A phenylalanine in one of the target's loops lay at the centre of this binding site, along with a nearby proline and the face of a helix. The target was a plasmid pRiA4b Orf3-like domain-containing protein from Gammaproteobacteria, and the binder was a 115-residue nanobody. All structures and binding effects described here were computed, and none was measured.

Target sequence: MIHTIHLKLLDGMNANHAWGCSIELPSDFSLEEVHLAIQNALEFDDDHMYEFSISNSIRGKNVSEYTCDSDEIYKTTIENILESSKGKKIYYLFDYGDNWVFQISRSRKKPFTAELDTFYPRVIDESGVKPIQYPDWEE

Starting nanobody: EVQLVESGGGLVQTGDSLRLSCAASGSIYSFSYMAWFRQAPGKQRELVARVFGATSTSYADFAKVRFTISRDTAKQTVYLQMSSLRPEDTAVYYCAVSRGPKDYWGQGTQVTVSS

Predicted starting complex, target first:
């Protein structure tokens, strides 16, 4: 089954503009595969550590943390984290230096069977100004 | 942008093996998503195999035992090793890459398997 998630930029050293998108992805993607999908959507270099967290707010106490150096990042699926986070928010932090923070949420779109002529994961409904990981001097 | 060139197709007999290659060139970004699709005459194009990141591969049921996808990141190349080929594997095989919201497709390479 294909699930749709929303990704919304919340914070970052170079996060100067609002941005978000939706990603259609297999429901059994591990959090490591979700990380790769997010990096692909951002067109970032995947060159820093990351984590997922469940919390009431961006700065609130984390109920759960899934760091990139733990076995849990490979065992927990996107379906699992969406289910276990009901009533709370899911955050994705990339680069502890630049502090890129995104919120992940479930779309209201029903899960569906993968389309034959379609490459998943797939980025759709992109809005705002795409963030630049390493802006140059004239930007 | 990204340019994809498939090679390695041809006419083979039932039971033979064949290795398809797809070389990608263009911008400086690395391969995150690489896949092989195929289109048999009169059918819709369908996924054969996909590689995503370091650990994720996925295969269509018909390919799961007989085909292997792999990549060489240094050469920006993805491979499809096909073994125990059957006449129903006859199709045009397409390489595909996805980055951001955009998909890139090769022109395809013909594989024909005779009985």
């Amino acid at each position: 089954m294909i699930h749709t998630i929303h990704l919304k930029l919340l914070d970052g050293m170079n996060a100067n503009h609002a941005w978000g998108c939706s990603i259609e992805l297999p429901s059994d993607f591990s959090l490591e595969e979700v990380h790769l999908a997010i990096q692909n959507a951002l067109e970032f270099d995947d060159d820093h550590m990351y984590e997922f967290s469940i919390s009431n707010s961006i700065r609130g106490k984390n109920v759960s943390e899934y760091t990139c150096d733990s076995d849990e990042i490979y065992k927990t699926t996107i379906e699992n984290i969406l289910e276990s986070s009901k009533g709370k928010k899911i955050y994705y932090l990339f680069d502890y230096g630049d502090n890129w923070v995104f919120q992940i949420s479930r779309s209201r779109k029903k899960p569906f069977t993968a389309e034959l002529d379609t490459f998943y994961p797939r980025v759709i409904d992109e809005s705002g100004v795409k963030p630049i990981q390493y802006p140059d001097w004239e930007e | 942008e990204v340019q994809l060139v498939e090679s390695g197709g041809g006419l083979v007999q039932t039971g033979d093996s064949l290795r398809l290659s797809c070389a990608a060139s263009g911008s400086i970004y690395s391969f995150s998503y690489m896949a092989w699709f195929r289109q048999a005459p009169g059918k819709q194009r369908e996924l054969v195999a996909r590689v995503f990141g370091a650990t994720s591969t996925s295969y269509a049921d018909f390919a799961k035992v007989r085909f292997t996808i792999s990549r060489d990141t240094a050469k920006q190349t993805v491979y499809l090793q096909m073994s125990s080929l059957r006449p129903e594997d006859t199709a045009v095989y397409y390489c595909a890459v996805s980055r951001g919201p955009k998909d890139y497709w090769g022109q395809g390479t013909q594989v024909t398997v005779s009985s």

Residues are numbered sequentially along each chain, without an antibody numbering scheme. In the starting model, the target's F119 touched binder residues Y33, A35, F37 and S98. The binder's CDR2 loop lay against the target helix, while CDR3 reached the target's N40, E43 and V123. Mutations were always in the binder, and each design was compared with the best so far, called the working design.

## Design 1

With Y33R in CDR1 and G100V in CDR3, predicted binding was greatly reduced, and no reliable pose emerged. Y33 had rested on the target's N40, F119 and P121, and G100 had shared a backbone hydrogen bond with N40. A charge beside nonpolar rings or a branched residue replacing flexible glycine could each have been responsible.

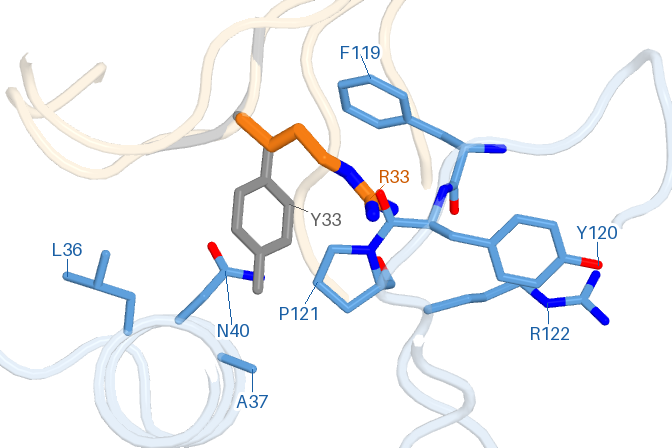
Y33R laid onto the earlier pose near target N40, F119 and P121, with the old side chain gray, the new one orange and target residues blue. Each close-up shows one of several predicted models, with close polar atoms joined by dashes; the text counts only contacts that most of the models share.

## Design 2

The CDR3 pair S98R and G100S was predicted to be severely damaging. Small S98 had sat against the target's F119, where arginine may not have fitted, and serine may have disturbed the backbone bond from position 100 to the target's N40. The model gave no dependable placement to test either idea.

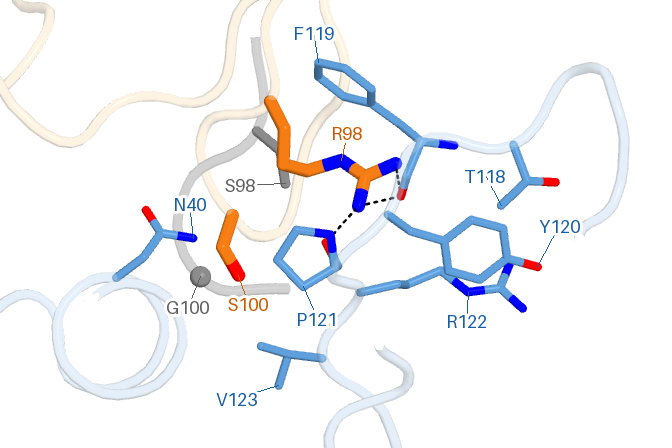
S98R and G100S near target N40, F119 and P121.

## Design 3

A35S, in CDR1, was expected to give a weaker binder. The alanine methyl group had touched the target's F119, and adding a hydroxyl left the pose uncertain. A polar group was probably a poor partner for this aromatic ring.

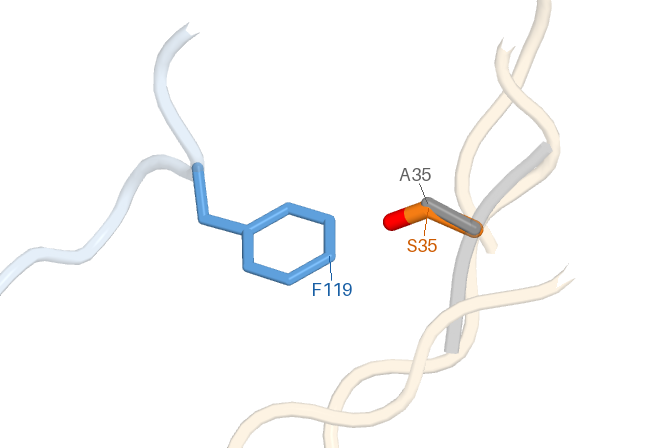
A35S beside target F119.

## Design 4

Combining S56E in CDR2 with S98F, the modelled interface deteriorated sharply and could not be placed reliably. S56 had hydrogen-bonded to the target's E33, so glutamate may have introduced repulsion. Phenylalanine could equally have crowded the space S98 occupied beside the target's F119.

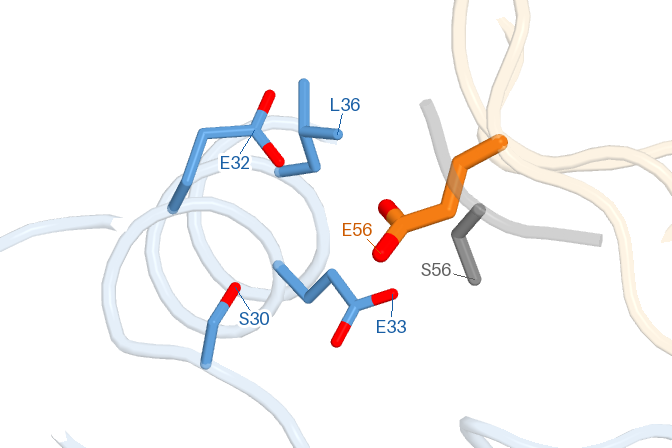
S56E laid onto the earlier pose near target E32, E33 and L36.

## Design 5

A35K together with G53D in CDR2 greatly reduced predicted binding. A35 had contacted the target's F119, while G53 had only grazed its L36. Both mutations put charges near hydrophobic side chains, a plausible cost, although no trustworthy pose was available to confirm it.

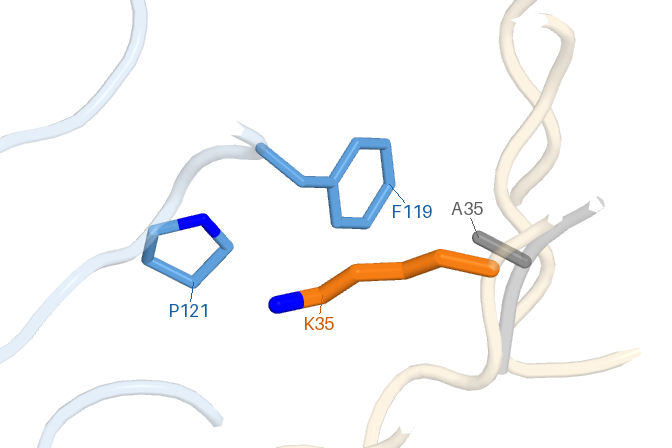
A35K near target F119 and P121.

## Design 6

Y33I was predicted to be advantageous. Isoleucine touched the same target residues as tyrosine, namely N40, F119 and P121, so the contacts alone did not explain the gain. A compact aliphatic side chain may simply have fitted among them more comfortably. This became the working design.

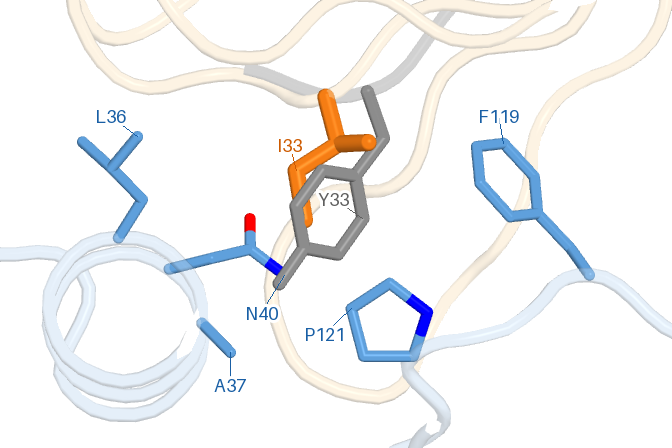
Y33I among target N40, F119 and P121.

## Design 7

The design carrying S56G and S98I was expected to be a much weaker binder, and its pose was unresolved. Glycine removed the hydroxyl that had bonded to the target's E33, while isoleucine added bulk beside the target's F119. Their effects could not be separated.

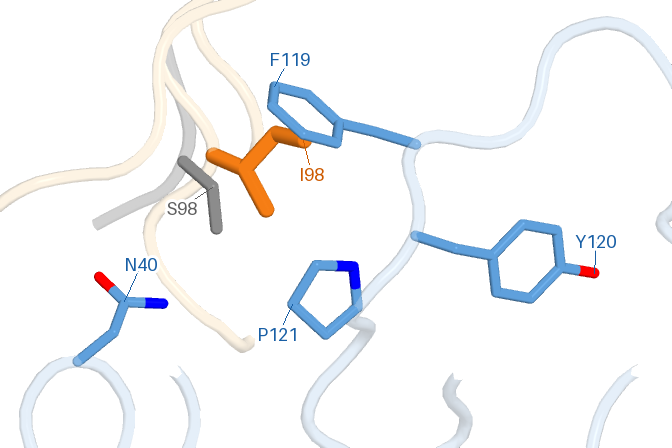
S98I laid onto the earlier pose near target N40, F119 and P121.

## Design 8

Predicted binding was reduced by R99G in CDR3. In the working design, R99 only brushed the target's N40 and E43. Glycine made no lasting contact, and neighbouring G100 lost its backbone-to-backbone hydrogen bond with N40. The side chain at 99 may therefore have helped hold the loop in shape.

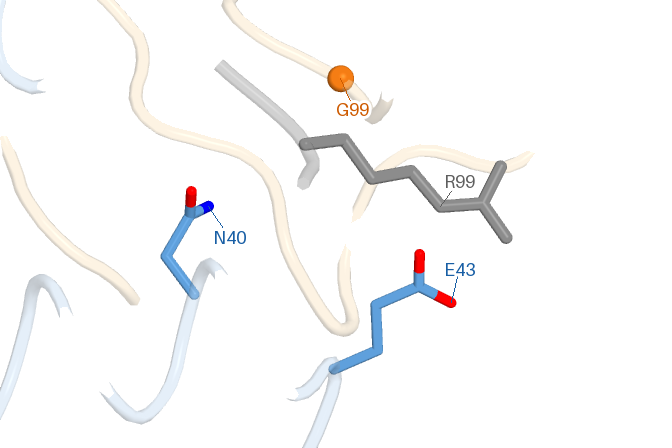
R99G near target N40 and E43.

## Design 9

R50I and T55Y, both in CDR2, were predicted to be tolerated, with no clear net change. Position 50 exchanged a hydrogen bond to the target's Y120 backbone for packing against its F119. Y55 did not keep threonine's faint contact with the target's E32, and G100 lost a hydrogen bond to N40. Gains and losses may have cancelled, and neither mutation was kept.

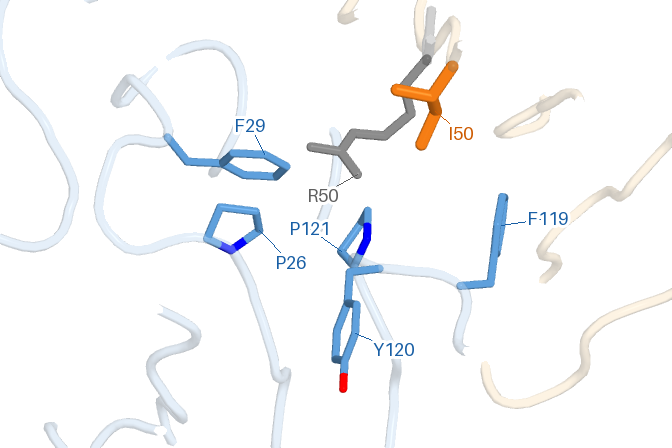
R50I near target F29, F119 and Y120.

## Design 10

F52R in CDR2, paired with G100E, was predicted to be highly damaging and yielded no credible pose. F52 had covered the target's F29, L36 and P121, a hydrophobic patch unlikely to welcome arginine. Glutamate at 100 may also have upset the backbone bonds to the target's N40 or been repelled by its E43.

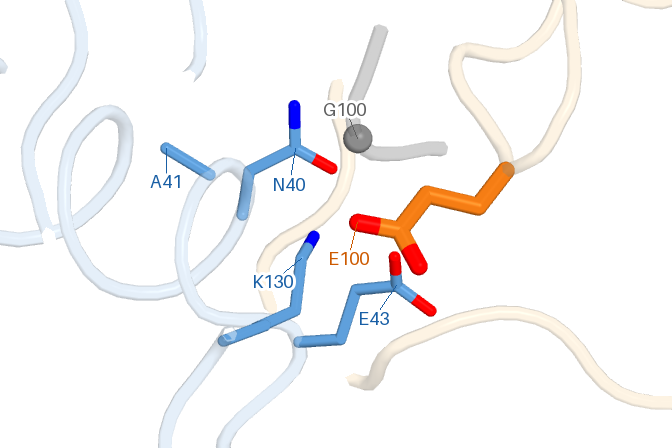
G100E laid onto the earlier pose near target N40, A41 and E43.

## Design 11

The modelled interface deteriorated greatly with F52Y and the CDR3 mutation A96M. Tyrosine added a hydroxyl to the ring that had lain on the target's F29, L36 and P121, and methionine lengthened a small side chain touching its F119. Crowding at either site was possible, but the binder's position was too uncertain to tell.

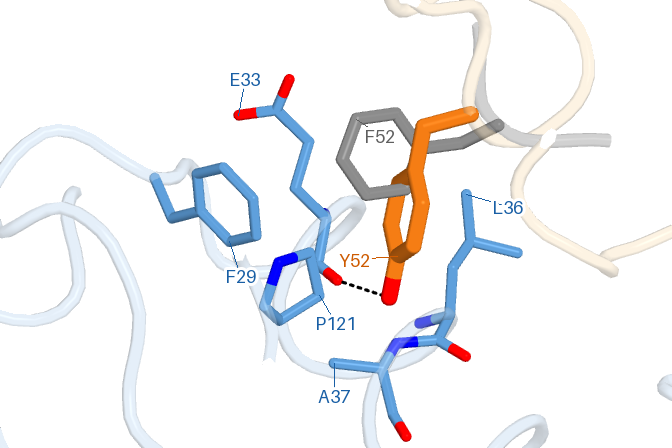
F52Y near target F29, L36 and P121.

## Design 12

F31I in CDR1 and the reversion I33Y were expected to give a weaker binder. F31 had touched the target's F44 and D45 in this comparison, whereas I31 found no stable partner. Y33 kept isoleucine's contacts, added the target's L36 and A37, and hydrogen-bonded to the A37 backbone. As design 6 had also suggested, tyrosine's reach brought no evident benefit, though F31I may have contributed to the loss.

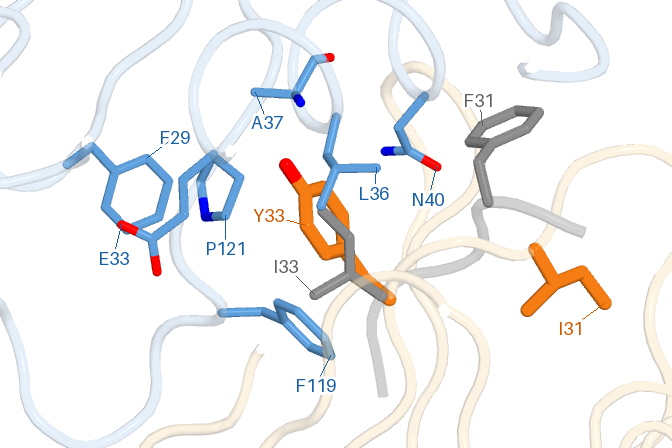
I33Y and F31I, with target L36, A37, N40, F119 and P121.

## Design 13

With I33V and A35W, predicted binding was reduced. Shorter V33 retained the target's P121 but lost N40 and F119. W35 still touched F119, and the surroundings shifted: binder W105 gained contact with F119 and F52 with the target's A37, while S98 left F119 and G100 lost a hydrogen bond to N40. This suggested too little side chain at 33, too much at 35, or both.

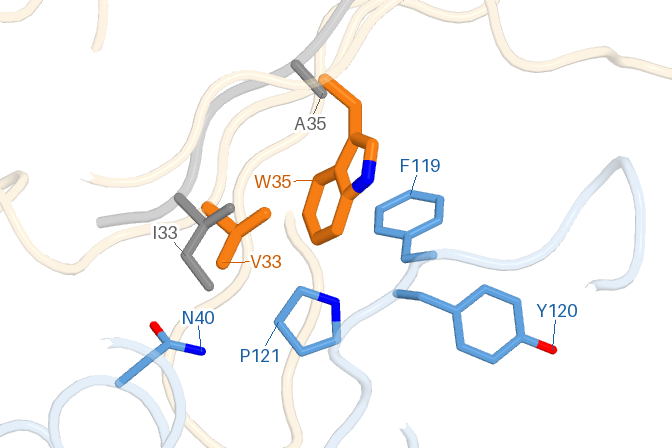
I33V and A35W near target N40, F119 and P121.

## Design 14

T55N left predicted binding essentially unchanged. Threonine had scarcely reached the target's E32, and asparagine made no persistent contact, consistent with a position at the edge of the interface. The working design kept T55.

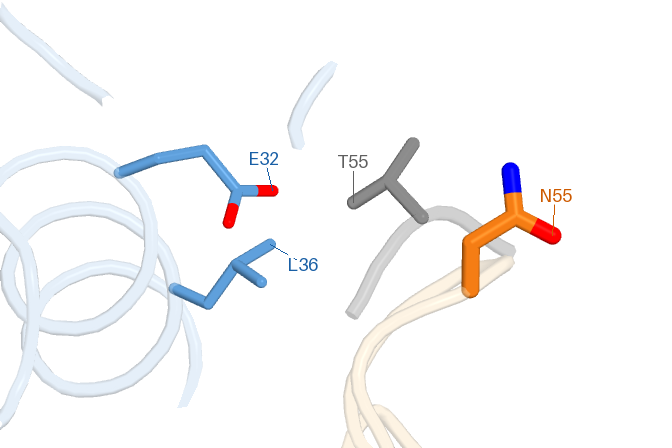
T55N near target E32 and L36.

## Design 15

S98P and R99T produced what was expected to be a far weaker binder, without a reliable pose. S98 had contacted the target's F119, and R99 had lightly touched its N40 and E43. Proline and branched threonine both restrict the backbone, and either might have distorted CDR3.

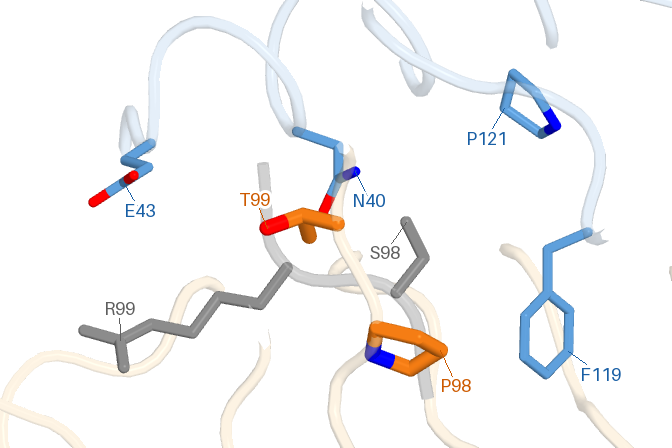
S98P and R99T near target N40, E43 and F119.

## Design 16

R99H with G100L greatly reduced predicted binding. H99 lost even arginine's marginal contacts. L100 packed against the target's N40 and A41, but glycine's backbone hydrogen bonds to N40 were gone. The added packing apparently could not make up for those losses.

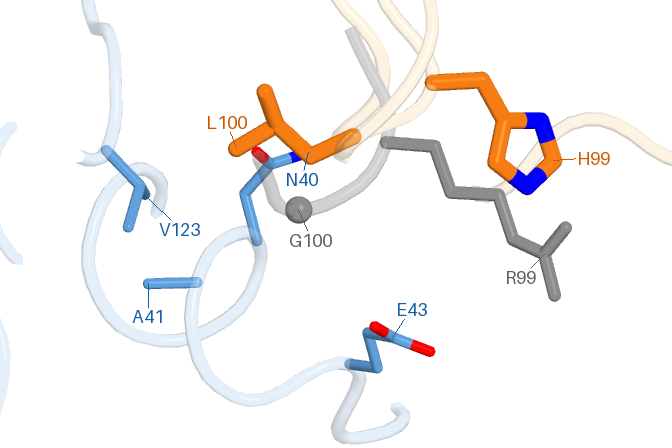
G100L and R99H near target N40, A41 and E43.

## Design 17

With F52L and R99K, predicted binding was greatly improved. L52 kept the target's F29 and L36 but gave up P121. K99 settled against the target's E43, which arginine had only skimmed, and framework residue F37 gained contact with the target's T118. A smaller hydrophobe may have let the binder seat better, and lysine suited an acidic neighbour, but neither was tested alone. Both entered the working design.

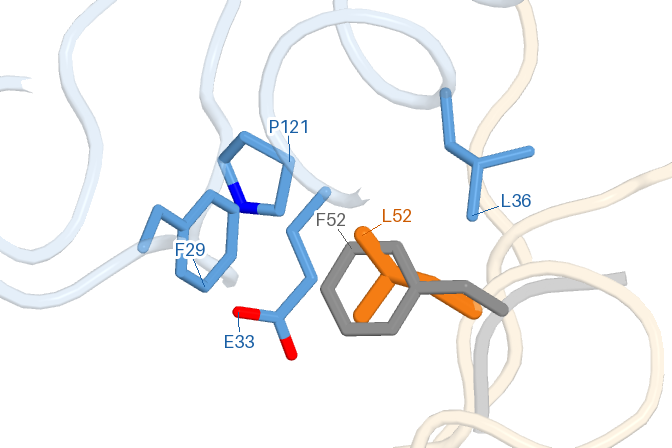
F52L near target F29, L36 and P121.

## Design 18

The modelled interface improved with F31S and S56T. F31 had no consistent contact in the current working design, whereas S31 touched the target's Q39 and hydrogen-bonded to its F44 backbone. S56 had bonded to the target's E33; T56 bonded to E32 instead and packed against E32, E33 and L36. Binder S30 also gained a hydrogen bond to the target's D45 backbone, and L52 reached P121. Small hydroxyl-bearing residues seemed to suit these polar edges, although the credit could not be divided. Both mutations were carried forward.

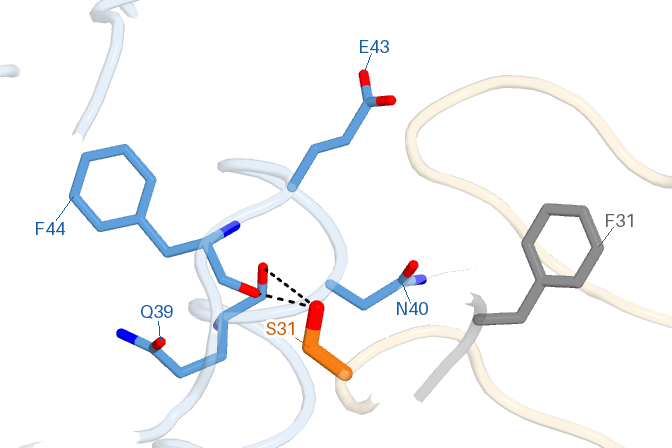
F31S near target Q39, N40, E43 and F44, with the old binder laid onto the new pose.

## The final design

Design 18 was the best overall, carrying F31S, Y33I, F52L, S56T and R99K. Its interface was modelled with confidence, and its predicted binding was much stronger than that of the starting nanobody.

Final sequence: EVQLVESGGGLVQTGDSLRLSCAASGSIYSSSIMAWFRQAPGKQRELVARVLGATTTSYADFAKVRFTISRDTAKQTVYLQMSSLRPEDTAVYYCAVSKGPKDYWGQGTQVTVSS

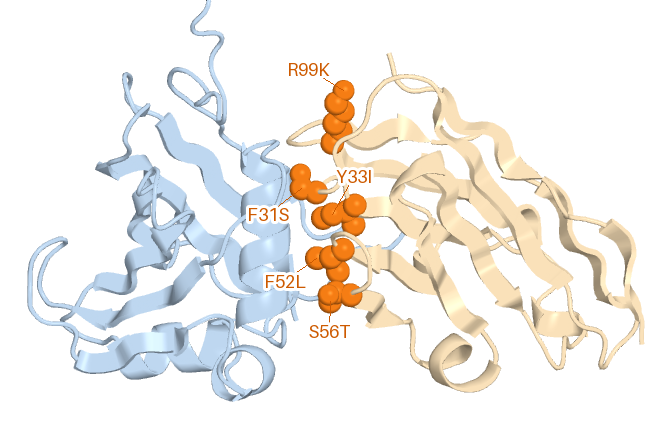
The whole final complex, with the target pale blue, the binder pale orange and side chains that differ from the start as orange spheres.

## What the target wants

The predictions favored a close, mostly nonpolar fit around the target's F119 and P121: isoleucine at binder position 33, small residues at 35, 96 and 98, and the framework's F37. Leucine at 52 suited the target's F29 and L36, though that evidence came from a paired change.

Around this core, they favored glycine at 100 for backbone bonding to the target's N40, lysine at 99 near its E43, and serine at 31 and threonine at 56 for hydrogen bonds to its F44 backbone and E32. Binder R45 retained a salt bridge with the target's D117, while positions 50 and 55 appeared more permissive.

The predictions argued against serine at 35 and glycine at 99, each tested alone. Designs that put charge at 33, 35 or 52, enlarged 35, 96 or 98, or replaced G100 also fared worse. Those all carried second mutations, so they mark changes to avoid with less certainty about the cause.